User: The binder covers a surface of helices, strands and a loop on an archaeal transcriptional regulator of the HxlR family.

Target: MDEQLPVWCNGEEWCSVTSTATLIGKKWHPVVIERLLSSGPMGFSELQDAVDGISSKVLSDTLKDMEDKTLVDREVISDRPVRVRYSLTDRGADLRPVIEAMDEWGTQHLRPAQDEEESLA

Starting minibinder: PPDFAAMSPKEIRLFMRDVTRKIKAGEMPHDEAIDIELGLIRWVYEQKGEDSAEVLKELRAEYAEKTPKELVHSIKDFMHDQPDIFPIEDDDAN

This is the structural model for those sequences.
């Protein structure tokens, strides 16, 4: 008996799309992932410069959340004083096709019309 | 460098934000910026009861070779890595 079983979001108790959205469905998570995919390991301030408009608190919270979710590794590379680098885990790096799909869709449907597209207030 | 012992963590954060702004704008001599950052690092080590003499000597030589942008990064990263002293606040949103 062939059954129409959509893989996601058909009322089942577990949904892959909902789970992924829970994991990365915050404003800055996909952006941070994209920057780390593009540039590789970075220190905090380098990453903050690479993510235009993000505050220190939001970046710190985002990185801590991504670390807790095993998407980002935080490596201490020196201890006098402490110096840290952030990089994607293998799990985090496997989100590349997702980030690429976001980029493709955004490029096609969200062409910049004006420089005030987002208000970070 | 100011007397960091006379300042609250919030006052230190605001002062250092102004320092980084001046460094970016080319408004602060490089050696003055280094002295300020090393003073902050000394004060943090003192809060932890740790000796800083060798660390500061090594850092002065390293920081003398940094660009203004790299020095700003070192200041921000150092403070970010001291959350027990400088809790993260949303001061970059302004």
């Amino acid at each position: 008996m062939d059954e129409q079983l959509p893989v996601w979001c058909n009322g089942e108790e577990w949904c892959s799309v909902t789970s992924t959205a829970t994991l990365i469905g915050k404003k800055w998570h996909p952006v941070v992932i994209e920057r780390l995919l593009s540039s590789g390991p970075m220190g905090f301030s380098e990453l903050q410069d690479a993510v235009d408009g993000i505050s220190s608190k939001v970046l710190s919270d985002t990185l801590k959340d991504m670390e807790d979710k095993t998407l980002v590794d935080r490596e201490v590379i020196s201890d006098r004083p402490v110096r840290v680098r952030y990089s994607l885990t293998d799990r985090g790096a496997d989100l590349r096709p997702v980030i690429e799909a976001m980029d493709e869709w955004g490029t096609q449907h969200l062409r910049p019309a004006q420089d005030e597209e987002e208000s970070l207030a | 460098p100011p007397d960091f012992a006379a300042m609250s963590p919030k006052e230190i954060r605001l002062f250092m934000r102004d320092v980084t702004r001046k460094i970016k704008a080319g408004e602060m001599p490089h050696d003055e910026a280094i002295d300020i950052e090393l003073g902050l690092i000394r004060w943090v080590y003192e809060q932890k009861g740790e000796d800083s003499a060798e660390v500061l000597k090594e850092l002065r030589a390293e920081y003398a070779e940094k660009t203004p942008k790299e020095l700003v990064h070192s200041i921000k990263d150092f403070m970010h890595d001291q959350p027990d002293i400088f809790p993260i606040e949303d001061d970059d949103a302004n």

How should I read the trials?

Model: Each edit is made to the best design so far, called the reference, and compared with it. The structures are computed, so every effect on binding is a prediction rather than a measurement.

User: Binder Leu59, in helix 3, rests against target Pro81. Is phenylalanine in place of Leu59 expected to increase affinity?

Model: No, a decrease is expected. The variant has no reliable modelled position, but the ring may be too bulky to fit beside the target's loop.

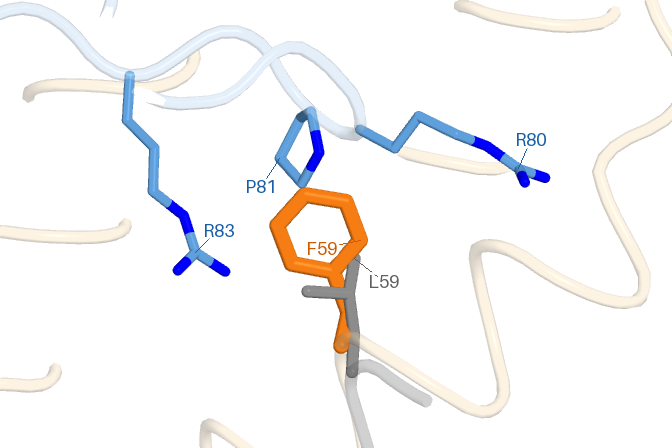
Phenylalanine (orange) in place of Leu59 (gray), overlaid on the reference pose, with target Arg80, Pro81 and Arg83 in blue. These views use one predicted model apiece and draw its polar contacts as dashes; the text counts only contacts that most of the models share.

User: Binder Asp77, in helix 4, hydrogen-bonds to the backbone and side chain of target Ser45. What does valine in place of Asp77 do to the interaction?

Model: It greatly loosens the predicted interaction. No dependable pose emerges, and since valine's side chain cannot accept hydrogen bonds, losing those to Ser45 is the likely cause.

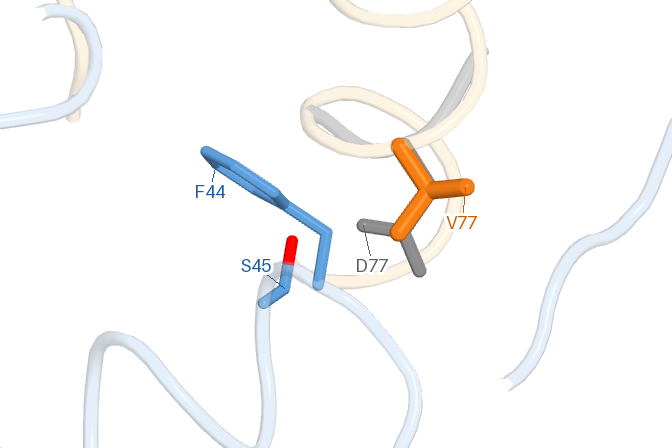
Valine in place of Asp77, overlaid on the reference pose, with target Phe44 and Ser45.

User: Ala93, in the binder's tail loop, makes no lasting contact. Should glutamate in place of Ala93 go into affinity maturation?

Model: It is optional, as predicted binding seems unaffected. Glutamate finds no steady partner either.

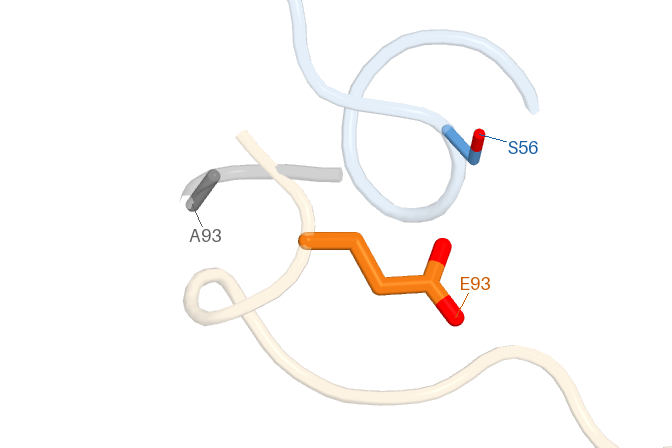
Glutamate in place of Ala93, with target Ser56 and the reference overlaid on the new pose.

User: Neighbouring Asp92 also lacks a steady contact. With glutamine in place of Asp92, would the binder lose grip?

Model: No, its modelled grip stays about the same. Glutamine also stays free of the target, so the charge here seems dispensable.

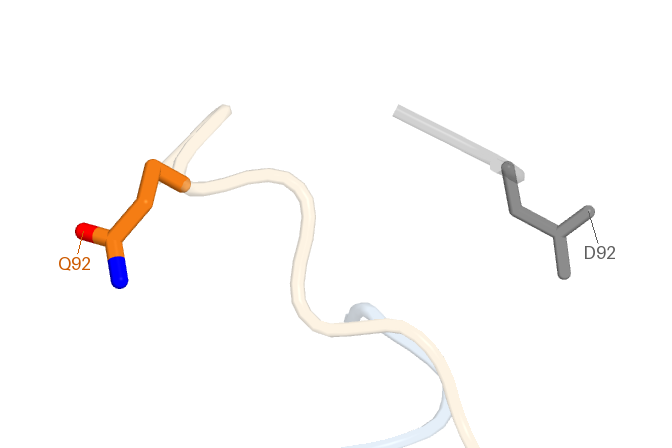
Glutamine in place of Asp92, with the reference overlaid on the new pose.

User: Is leucine in place of that same Asp92 expected to raise affinity?

Model: No real change is expected. A hydrophobic side chain apparently finds nothing to settle against here.

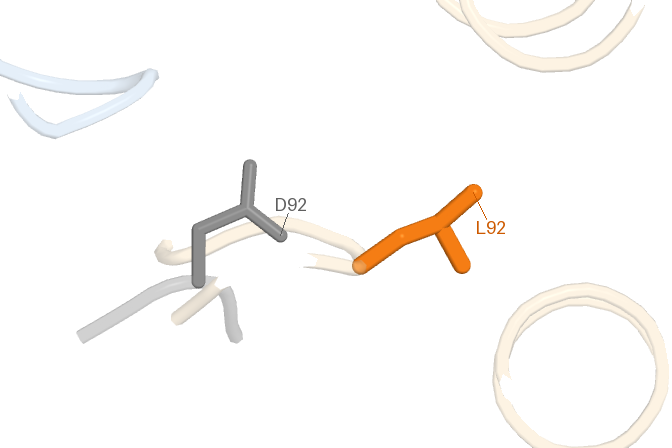
Leucine in place of Asp92, with the reference overlaid on the new pose.

User: Asp91, also in the binder's tail, grazes target Ser56. What does histidine in place of Asp91 do?

Model: Nothing notable; the predicted interaction holds. Histidine keeps no steady contact, suggesting that the brush with Ser56 matters little.

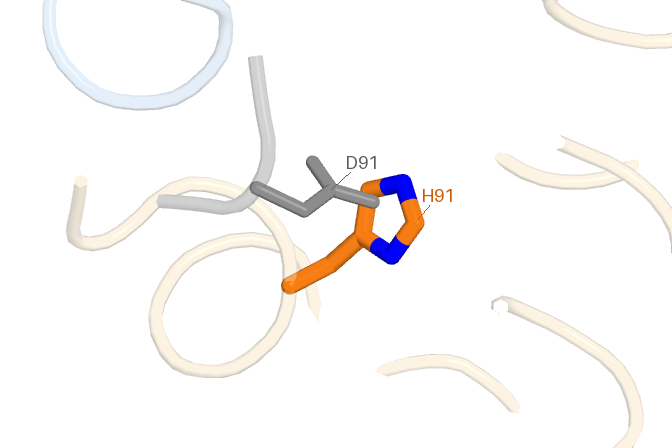
Histidine in place of Asp91, with the reference overlaid on the new pose.

User: Should glutamate in place of Asp91, which keeps the charge, go into maturation?

Model: It is optional, with computed binding about level. Despite its longer reach, glutamate gains no hold on the target.

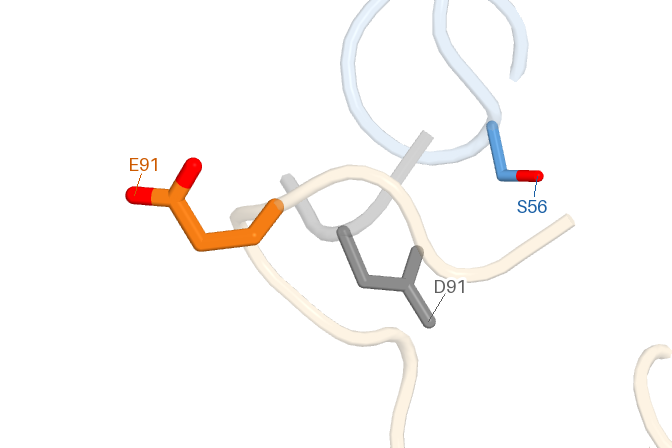
Glutamate in place of Asp91, with target Ser56.

User: Asp90, in the same tail, lies against target Lys57. Would the binder lose grip with glutamate in place of Asp90?

Model: No, its predicted grip is much the same. The steady contact with Lys57 disappears, so it probably contributes little.

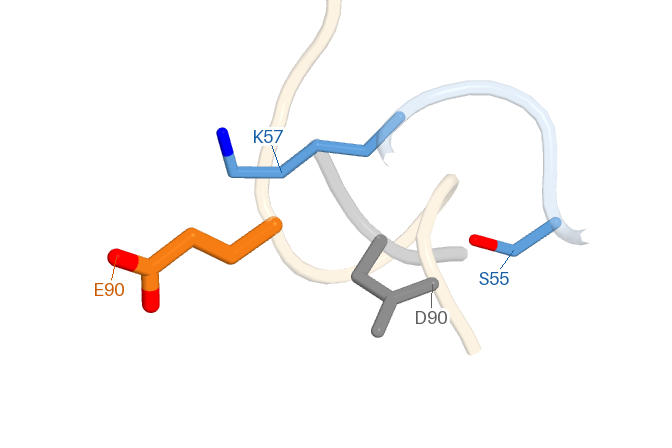
Glutamate in place of Asp90, with target Ser55 and Lys57.

User: Binder His73, in helix 4, sits against target Ser45 and Glu46 and hydrogen-bonds to target Asp49. Is threonine in place of His73 expected to increase affinity?

Model: No, it is expected to fall. The pose is uncertain, but threonine is probably too short to reach Asp49 or cover the surface that the ring does.

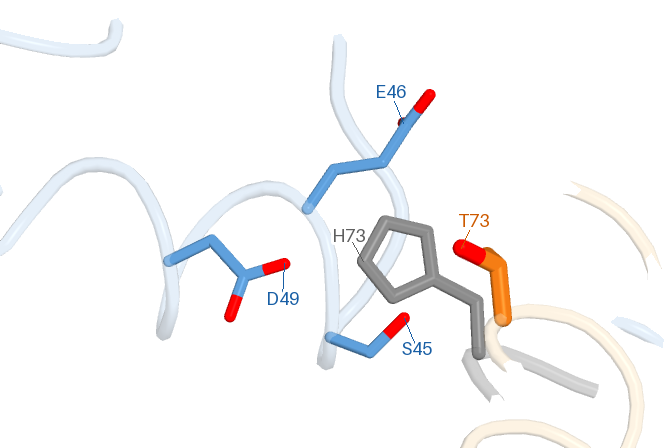
Threonine in place of His73, with target Ser45, Glu46 and Asp49.

User: Back at the contact with target Pro81, what does serine in place of binder Leu59 do?

Model: It loosens the predicted interaction and leaves the binder's placement in doubt. Both small, polar serine and large phenylalanine fare worse, so the site seems to suit a medium-sized hydrophobic side chain.

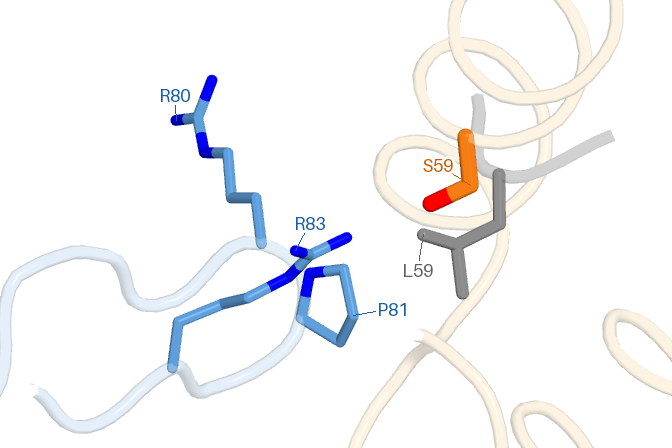
Serine in place of Leu59, with target Arg80, Pro81 and Arg83.

User: Binder Pro9, in helix 1, has no stable target contact. Does arginine in place of Pro9 belong in maturation?

Model: It is optional; modelled binding hardly moves. Arginine does not engage the target. Elsewhere, binder Asp81 settles against target Val82, without evident benefit.

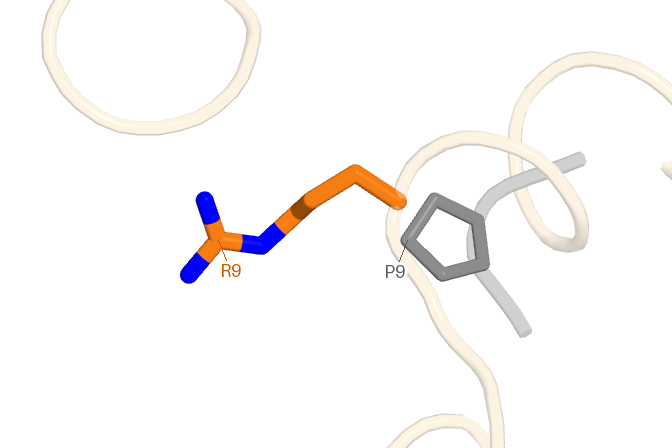
Arginine in place of Pro9 on the binder.

User: Would the binder lose grip with serine in place of Asp77, the hydrogen-bond partner of target Ser45?

Model: Yes, its grip is predicted to loosen, and no trustworthy pose results. Serine can hydrogen-bond but is shorter and uncharged. Together with the larger loss for valine, this suggests that aspartate's reach and charge matter as well as its polarity.

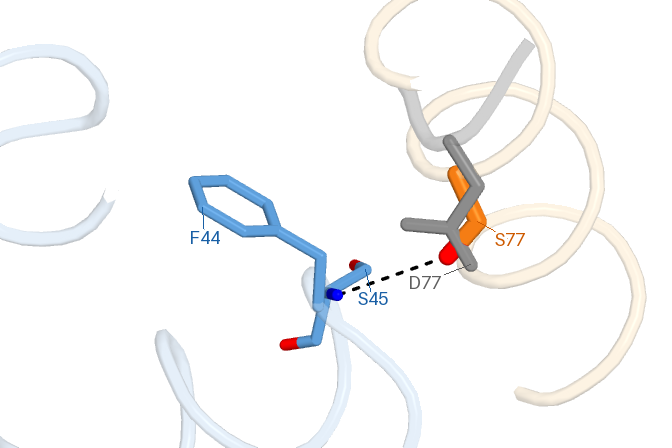
Serine in place of Asp77, with target Phe44 and Ser45.

User: Binder Ser74, in helix 4, has no steady partner on the target. Is leucine in place of Ser74 expected to increase affinity?

Model: Yes, an increase is expected, and this variant becomes the reference. Leucine just reaches target Arg83. So light a contact may not explain the whole gain; leucine also favors helices more than serine does and may steady this one.

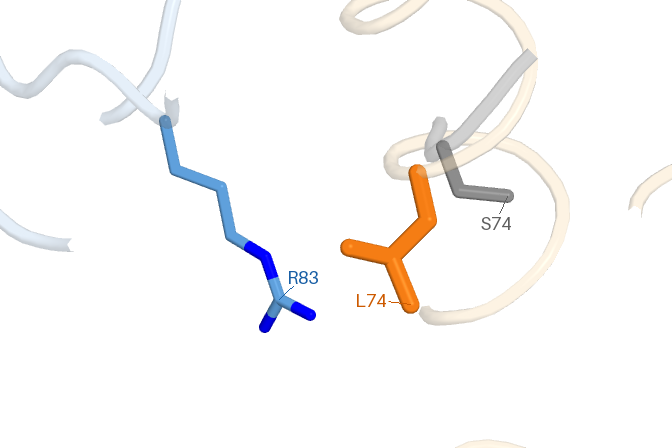
Leucine in place of Ser74, with target Arg83.

User: Binder Lys76, on the same helix, brushes target Ser45. What does tyrosine in place of Lys76 do to the interaction?

Model: It loosens it in the prediction. Tyrosine also only skims Ser45, and the backbone of binder His73 gains a hydrogen bond to that serine. The contacts do not explain the loss.

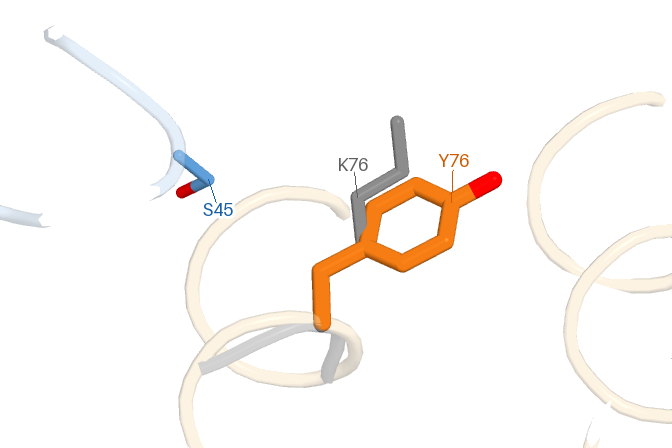
Tyrosine in place of Lys76, with target Ser45.

User: In this reference, binder Asp91 has no lasting contact. Should isoleucine in place of Asp91 go into maturation?

Model: It is optional, since predicted binding is essentially unchanged. Like histidine and glutamate here, isoleucine stays unengaged, which fits a loose tail.

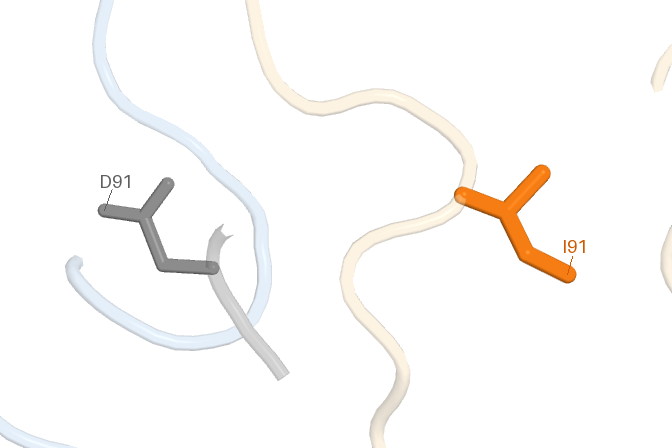
Isoleucine in place of Asp91, with the reference overlaid on the new pose.

User: Binder Asp81, in helix 4, lightly touches target Arg74, Val82, Arg83 and Val84. Would the binder lose grip with asparagine in place of Asp81?

Model: No, its predicted grip tightens, and the edit joins Leu74 in the reference. Asparagine nestles against target Val82 and hydrogen-bonds to its backbone. The amide can donate a hydrogen bond to a backbone carbonyl, which charged aspartate cannot, and that likely outweighs any attraction to the nearby arginines.

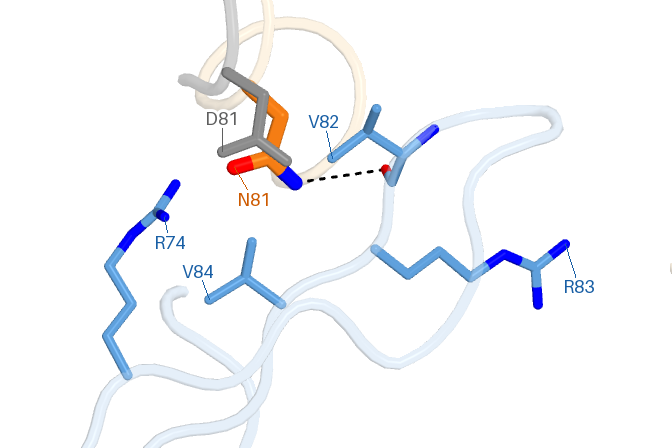
Asparagine in place of Asp81, with target Arg74, Val82, Arg83 and Val84.

User: Binder Tyr45, in helix 2, skims target Asp79, Arg80 and Pro81. Is isoleucine in place of Tyr45 expected to raise affinity?

Model: No, a drop is expected. Isoleucine makes no steady contact with that loop. The longer tyrosine may shield the edge of the interface or support the binder's own fold.

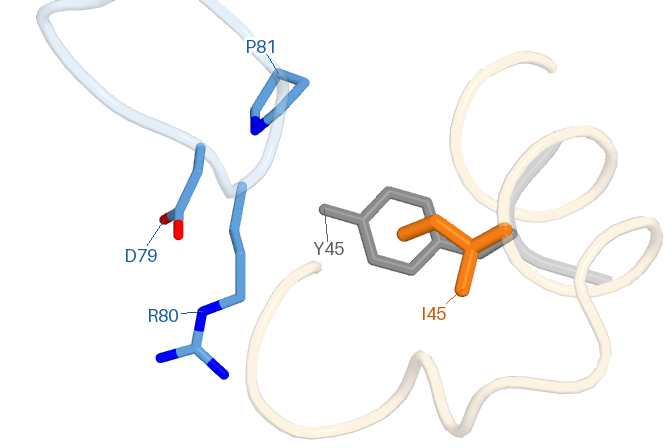
Isoleucine in place of Tyr45, with target Asp79, Arg80 and Pro81.

User: Binder Asp31, also in helix 2, makes no persistent target contact. What does glutamate in place of Asp31 do?

Model: Nothing notable; the computed interaction holds. Glutamate keeps the charge and likewise has no target partner, which probably explains the tolerance.

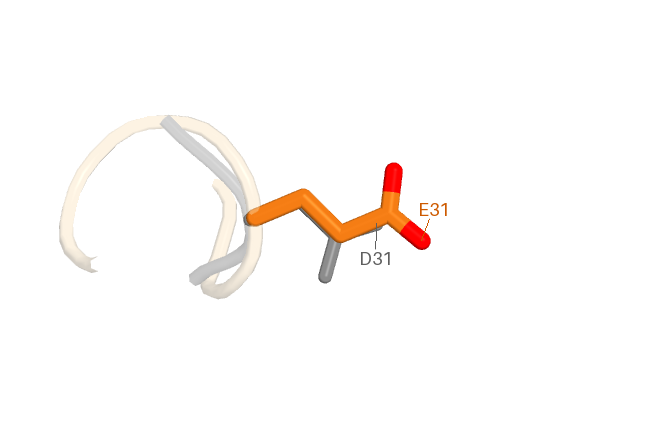
Glutamate in place of Asp31 on the binder.

User: Which design ranks highest overall?

Model: The one with leucine in place of Ser74 and asparagine in place of Asp81. Its predicted binding is far better than the start's, and its interface is modelled with confidence.

Final design: PPDFAAMSPKEIRLFMRDVTRKIKAGEMPHDEAIDIELGLIRWVYEQKGEDSAEVLKELRAEYAEKTPKELVHLIKDFMHNQPDIFPIEDDDAN

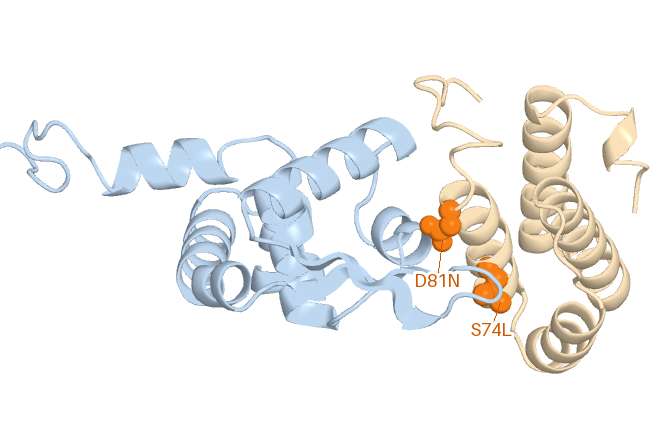
The whole final complex, with the target pale blue, the binder pale orange and the binder's Leu74 and Asn81 side chains as orange spheres.

User: What does this target want from a binder?

Model: The predictions favor well-placed polar groups on binder helix 4, facing the target's helical patch. Aspartate at 77 bonds to target Ser45, and histidine at 73 reaches target Asp49. Beside them, binder Lys76 leans on target Ser45, and binder His80, which no trial varies, on target Phe44.

Along the target's loop and the adjoining strand, they favor leucine at 59 against target Pro81, leucine at 74 against target Arg83, an amide at 81 for the backbone of target Val82, and tyrosine at 45 on the rim. Binder Val55 and Phe78 meet target Arg80 and Pro81 respectively, and binder Glu62 forms a salt bridge with target Arg83, though no edit tests these.

The predictions argue against valine or serine at binder position 77, threonine at 73, phenylalanine or serine at 59, tyrosine at 76 and isoleucine at 45. The edits at 9, 31 and 90 through 93 make little difference, so expected affinity seems to rest mainly on close fit and hydrogen bonds around target Ser45 and Pro81 through Arg83.